The target was a DUF1259 domain-containing protein from Planococcaceae, possibly a single domain of it. Its site combined helices, loops and a C-terminal strand, and the binder was a nanobody, numbered sequentially along the chain shown.

Target sequence: MSQLKETAIEVASLLDAEVEVTGETCLVKKKRQLNIHTDQNNFSCMLELDISFKKLKDNGHAMNIAEILLLPEELPAFTAAWSSFYRPLPVNFKQRCETNPNIVCLHLESMECPKDFAARLSAALQALEPLESIS

Starting nanobody: EVQLVESGGGLVQPGGSLRLSCAASGFNSHAYFMSWVRQAPGKGLEWVATISQFGDYHDYVDSVKGRFTISRDNAKKSLYLQMNSLRAEDTAVYYCAKGVPMRSVASSRGQGTLVTVSS

Folding the sequences together gives this model.
Amino acid sequence: MSQLKETAIEVASLLDAEVEVTGETCLVKKKRQLNIHTDQNNFSCMLELDISFKKLKDNGHAMNIAEILLLPEELPAFTAAWSSFYRPLPVNFKQRCETNPNIVCLHLESMECPKDFAARLSAALQALEPLESIS
Amino acid sequence: EVQLVESGGGLVQPGGSLRLSCAASGFNSHAYFMSWVRQAPGKGLEWVATISQFGDYHDYVDSVKGRFTISRDNAKKSLYLQMNSLRAEDTAVYYCAKGVPMRSVASSRGQGTLVTVSS
Repeated sequence: MSQLKETAIEVASLLDAEVEVTGETCLVKKKRQLNIHTDQNNFSCMLELDISFKKLKDNGHAMNIAEILLLPEELPAFTAAWSSFYRPLPVNFKQRCETNPNIVCLHLESMECPKDFAARLSAALQALEPLESIS
Repeated sequence: EVQLVESGGGLVQPGGSLRLSCAASGFNSHAYFMSWVRQAPGKGLEWVATISQFGDYHDYVDSVKGRFTISRDNAKKSLYLQMNSLRAEDTAVYYCAKGVPMRSVASSRGQGTLVTVSS
């Protein structure tokens, strides 16, 4: 099994998602279903997450890119969890945030092992799950 | 469907050791931090230990530091708790839990395994 295929399997496992390998690129697509409750209505929506890595080097580093759709109210929790992950962010990390009226598109990229990128992303996405206290 | 099945509990004398196991199925456990929590008779749930996806980060409640060791085997979808130097106050039902308890763990834990530490 090639290094690319092994890496793709590990990333898919960490993100609980399906992976497609085309040439030297690995693409992971994942959707989040959200239930939105207002004073007047309850409704559901699906937000996309597009993750990819390419140019996998012998040392295991690759160019990792994530395009994440978030509700505006989710951005603080996601950003806090992303930046406070127990492994430090690589110095080459870049982010860009674009806001349309009701949707945030967050672009995240770094040169690192795809498994490290995927683990951080997985933990940050888990921060968006509803909180329950132990009592 | 998330399923977590704990095992390895029993009756042990103070100072003894036990190793708890948890089998995870119905979800990709590799994606999650995993935790042990416990409930002593007549008490609420208490967080015991948490381990990261790769096992390179782990933390413990102060009362068990140095005595308990959390570990995982992602290939076997299994979580473990090695408990040494057991004390009477460690008597509890121990639960394996998905994630970190203060986030979204309440509905995703097993039925538990009873550990009784008694002379």

All structures and outcomes here were computed from predicted complexes, not measured.

At the start, the nanobody's CDR1 lay against target S13, L14, F85, Y86 and Q126. CDR2 gathered around target Y86 and reached the helix bearing K115 and A119, while framework L45 touched target I134. Each variant was compared with the parent sequence, meaning the best design up to that point.

After M102L/A106I in CDR3, the binder showed a large gain in predicted affinity. M102 had only grazed target L131, and L102 made no consistent contact. A106 had scarcely reached target E132, whereas I106 hydrogen-bonded to it backbone to backbone and rested against target I134. Binder S104 gained a backbone bond to target I134, V105 met target L131, and K98 formed a salt bridge with target E129. Isoleucine favors extended backbones and may have helped CDR3 pair with the target strand, though neither substitution was tested alone. Both were carried forward.

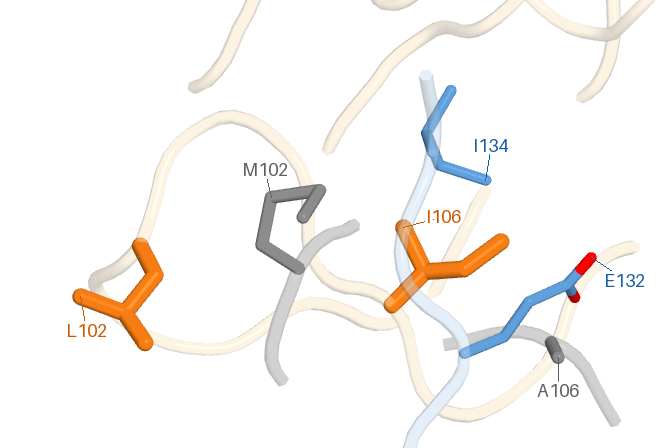
M102L/A106I near target E132 and I134, with the old binder overlaid on the new pose, old side chains gray, new ones orange and target residues blue. Each close-up shows one of several predicted models, with close polar atoms joined by dashes; the text goes by what most predictions agree on, which may be fewer bonds.

Y57F/S104T was expected to weaken the complex greatly. In the parent sequence, CDR2's Y57 leaned on target Y86, and CDR3's S104 paired with the backbone of target I134. The variant removed a hydroxyl at one position and added a branch at the other, but it could not be placed reliably on the target, so the cause stayed unresolved.

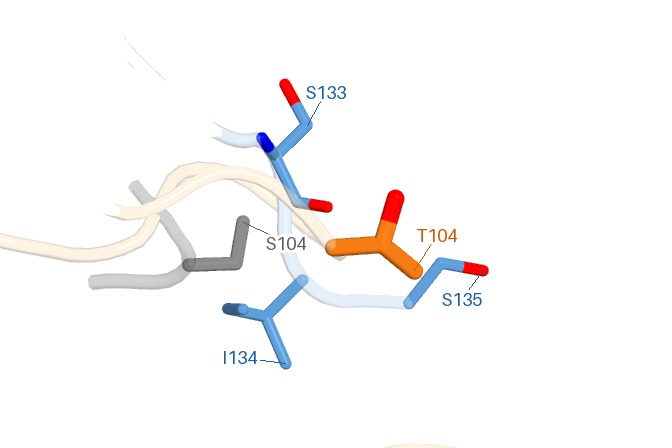
S104T overlaid on the parent pose, beside target S133, I134 and S135.

H30G/S104G yielded a binder predicted to grip far less firmly. H30 in CDR1 had hydrogen-bonded to target S13 and touched L14, while binder S104 held the target strand. No dependable pose emerged. Glycine removes the side chain and loosens the backbone, which could have hurt either loop.

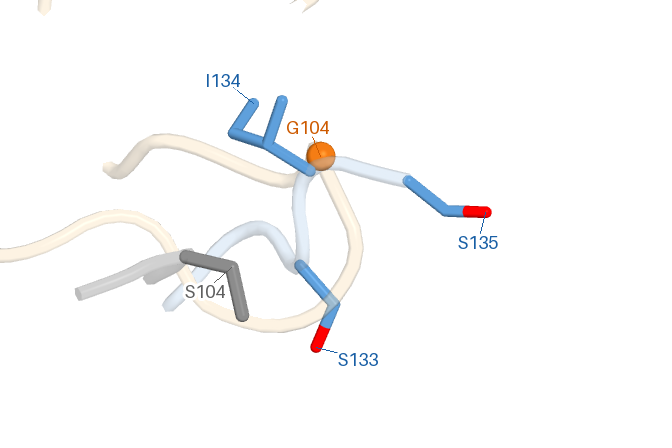
S104G overlaid on the parent pose, beside target S133, I134 and S135.

The effect of G99R on modelled binding was a large reduction. This CDR3 position only brushed target Q126 as either residue, and binder V100 actually gained contact with target L131. The contacts did not explain the loss.

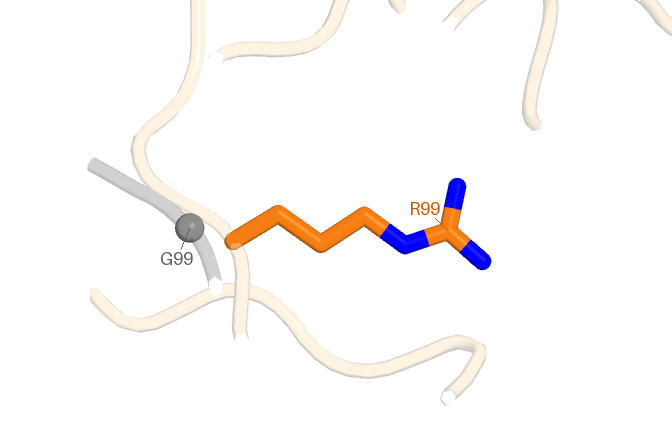
G99R, with no target residue close enough to be drawn.

In the prediction, Y32H made the nanobody bind much worse. The CDR1 tyrosine had lain against target Q126 and E129 and hydrogen-bonded to the latter. Histidine kept only Q126, probably because it was too short to reach the glutamate. New links from binder S107 to target E129 and binder R109 to target E132 did not make up the difference.

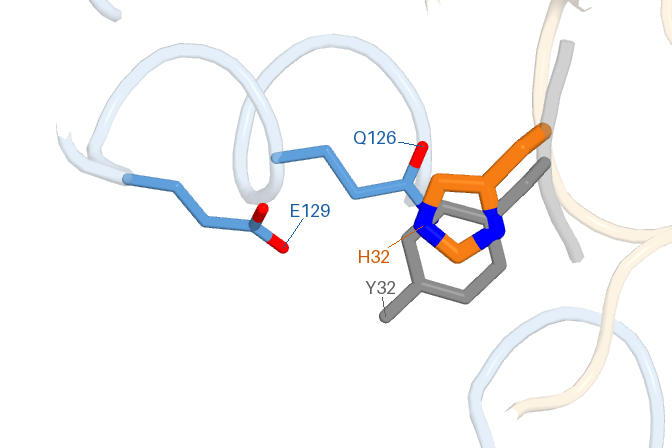
Y32H with target Q126 and E129.

The S29F variant looked like an improvement in computed binding. Neither residue at this CDR1 position made lasting contact with the target. Elsewhere, binder F33 gained target A123 and binder P101 gained target A81 and F85, while binder F54 lost target R87. The benefit was presumably indirect, perhaps through loop shape. S29F joined the parent sequence.

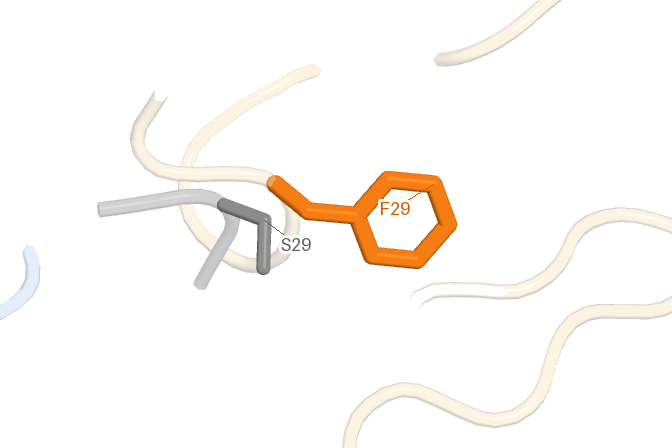
S29F, with no target residue close enough to be drawn.

After S104H/V105L in CDR3, predicted affinity rose. H104 kept the backbone pairing with target I134 and, in place of serine's packing there, hydrogen-bonded to the backbone of target S135. The longer L105 retained target L131 and also reached S133. Binder P101 and L102 settled against target S84, and binder I106 against target E132. The pair seemed to fit the strand more fully, although their contributions could not be separated. Both were kept.

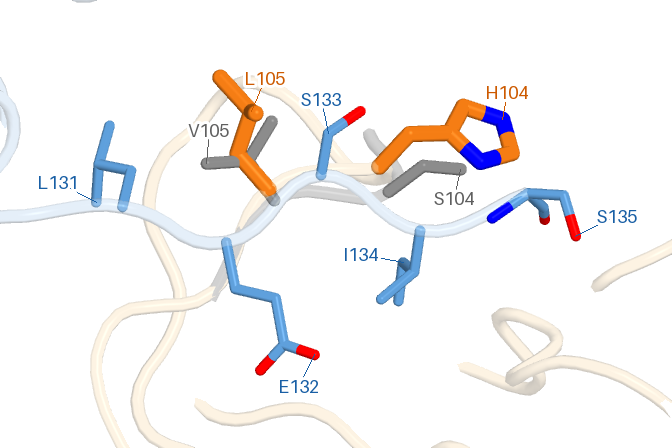
S104H/V105L along target L131 through S135.

Y32N/Q53R was expected to leave the complex much weaker. Y32 had engaged target Q126 and E129, and Q53 in CDR2 had hydrogen-bonded to the backbone of target A119. The variant had no trustworthy pose. Asparagine may have fallen short of the glutamate as histidine did, and arginine may have crowded the target helix.

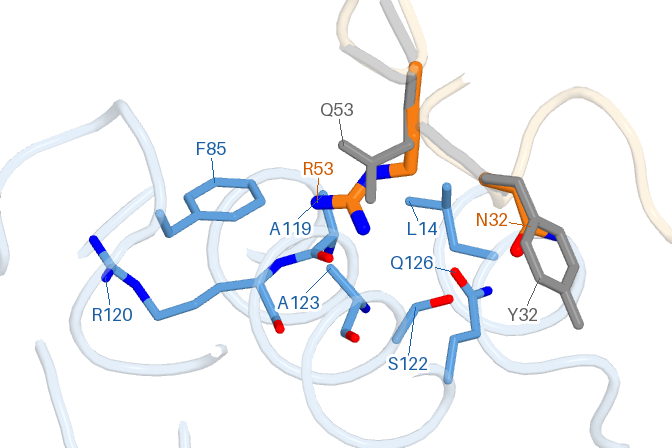
Y32N/Q53R overlaid on the parent pose, near target A119, S122, A123 and Q126.

Y32K/S107E yielded a far looser predicted grip. Both Y32 and CDR3's S107 had hydrogen-bonded to target E129. The variant's placement was too uncertain to read contacts from, but lysine lacked the aromatic ring, and a glutamate at 107 could have repelled target E129.

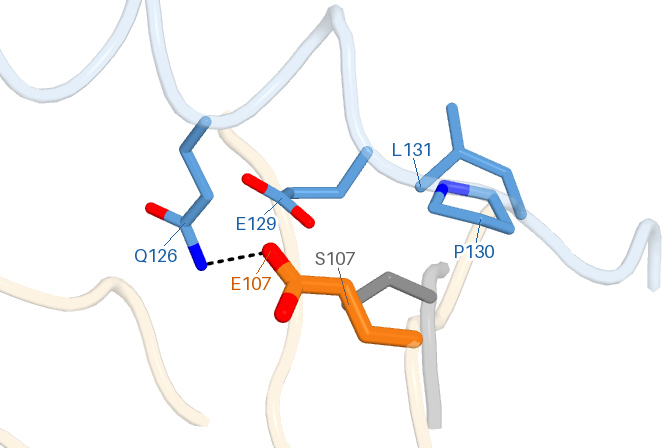
S107E with target Q126, E129, P130 and L131.

The computed effect of K98Y on binding was a reduction. K98, at the base of CDR3, had formed a salt bridge with target E129, whereas tyrosine found no stable partner. Binder P101 also lost target S84, and binder H104 lost its bond to target S135. A positive charge apparently suited this spot on the target loop better than a neutral ring.

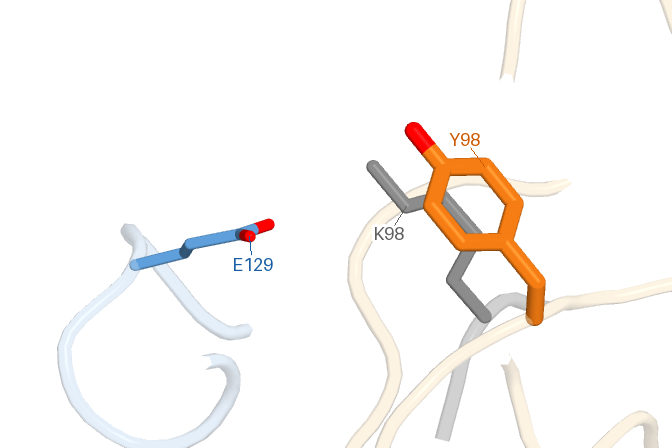
K98Y with target E129.

As modelled, F33W made the nanobody bind worse. F33 in CDR1 had nestled among target F85, Y86 and A123, and tryptophan kept the aromatic partners but lost A123. Binder P101 and L102 came away from target S84, and binder S107 lost its bond to target E129. The larger ring probably fitted less well and shifted CDR3.

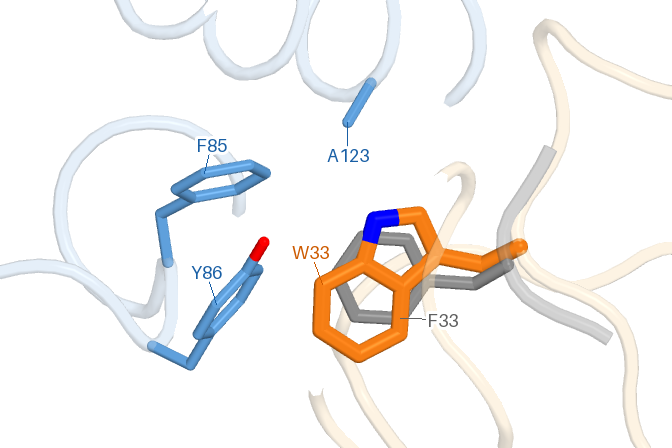
F33W with target F85, Y86 and A123.

The H30N/Q53R variant looked like a long step backward in predicted binding. H30 had touched and hydrogen-bonded to target S13, and Q53 had bonded to the backbone of target A119. No convincing arrangement was found. Q53R had now appeared in two poorly ranked pairs, which cast suspicion on it without isolating it.

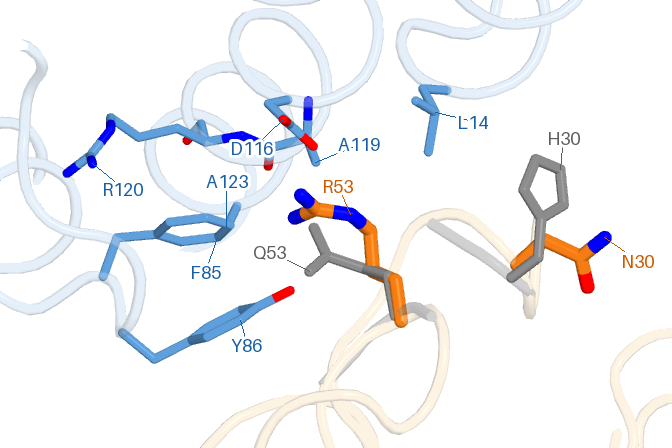
H30N/Q53R overlaid on the parent pose, near target L14, F85, Y86 and A119.

After F54R, the binder showed a large loss in predicted affinity. This CDR2 phenylalanine had covered target L14, K115 and A119, and the variant could not be positioned with confidence. Arginine likely suited this helical patch poorly because it put a positive charge against nonpolar side chains and beside a lysine.

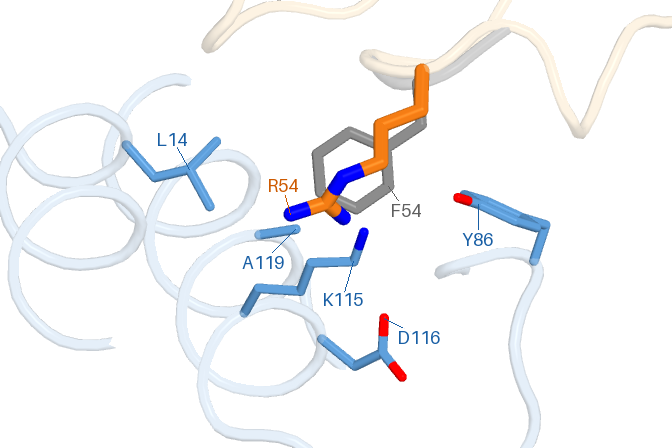
F54R overlaid on the parent pose, near target L14, K115 and A119.

I106H was expected to weaken the complex sharply. I106 had paired with the backbone of target E132 and pressed against E132 and I134, but histidine merely skimmed target P130. Binder L105 picked up target I134, yet framework V37 lost it, framework L45 lost its backbone pairing with target S135, and binder F33 lost target A123. A branched hydrophobic residue here appeared to help seat the target strand against the nanobody.

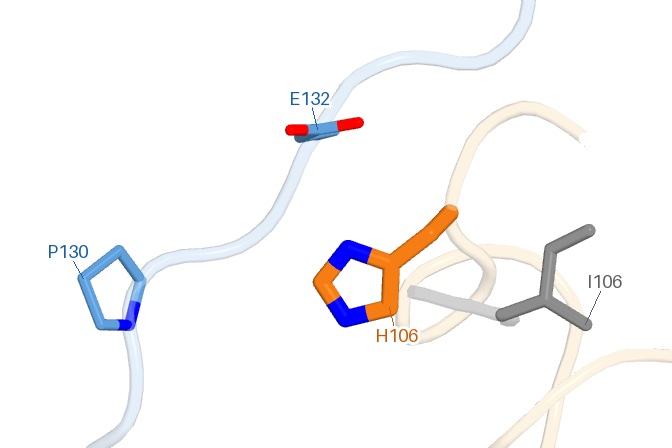
I106H near target P130 and E132, with the old binder overlaid on the new pose.

H30R/Q53P yielded a binder modelled to hold the target far less firmly. It replaced the residues that bonded to target S13 and A119, and no reliable pose remained. Proline lacked glutamine's hydrogen-bond donor and might have distorted CDR2, while arginine might have been too long for histidine's place.

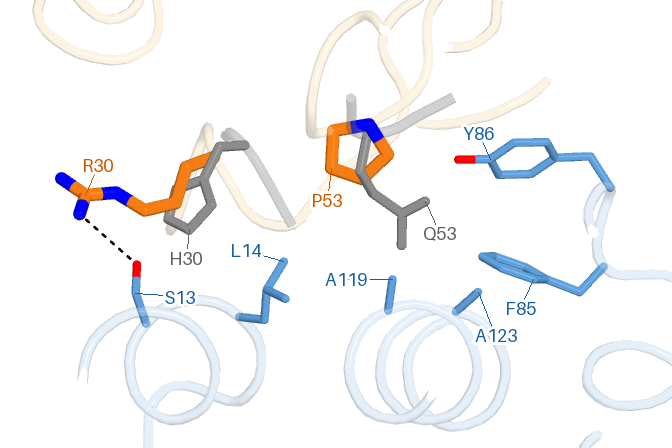
H30R/Q53P with target S13, L14, F85, Y86, A119 and A123.

The best design overall carried S29F/M102L/S104H/V105L/A106I. It had a confidently predicted interface and ranked far above the start.

Final nanobody: EVQLVESGGGLVQPGGSLRLSCAASGFNFHAYFMSWVRQAPGKGLEWVATISQFGDYHDYVDSVKGRFTISRDNAKKSLYLQMNSLRAEDTAVYYCAKGVPLRHLISSRGQGTLVTVSS

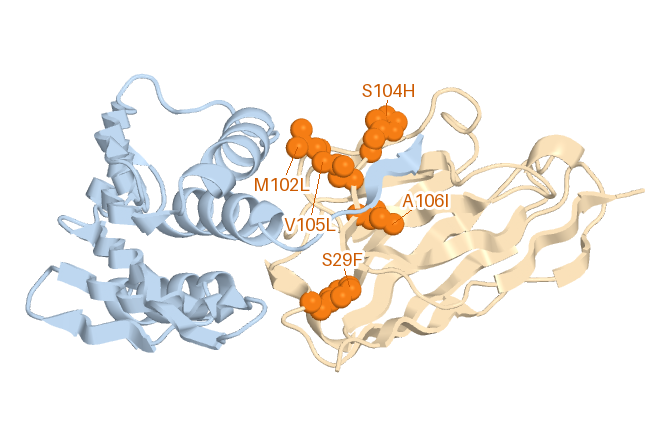
The whole final complex, with the target pale blue, the binder pale orange and side chains that differ from the start as orange spheres.

The predictions favored a binder whose CDR3 paired backbone to backbone with the target's E132 to S135 strand. This worked best with hydrophobic I106 and the H104/L105 pair, while framework V37, L45 and W47 surrounded target I134. Target E129 was best served by a positive K98 and hydrogen bonds from Y32 and S107. Across the helices and the neighboring loop, the favored binder had phenylalanine at 33 and 54, polar H30 and Q53 facing target S13 and A119, and D56 and Y57 against target Y86. F29 helped without steady contact.

The predictions argued against arginine at binder positions 54 or 99, histidine at 32 or 106, tyrosine at 98 and the bulkier tryptophan at 33. Replacing H30, Q53, Y57 or S107, or putting glycine or threonine at 104, also fared badly, though that evidence came only from paired substitutions.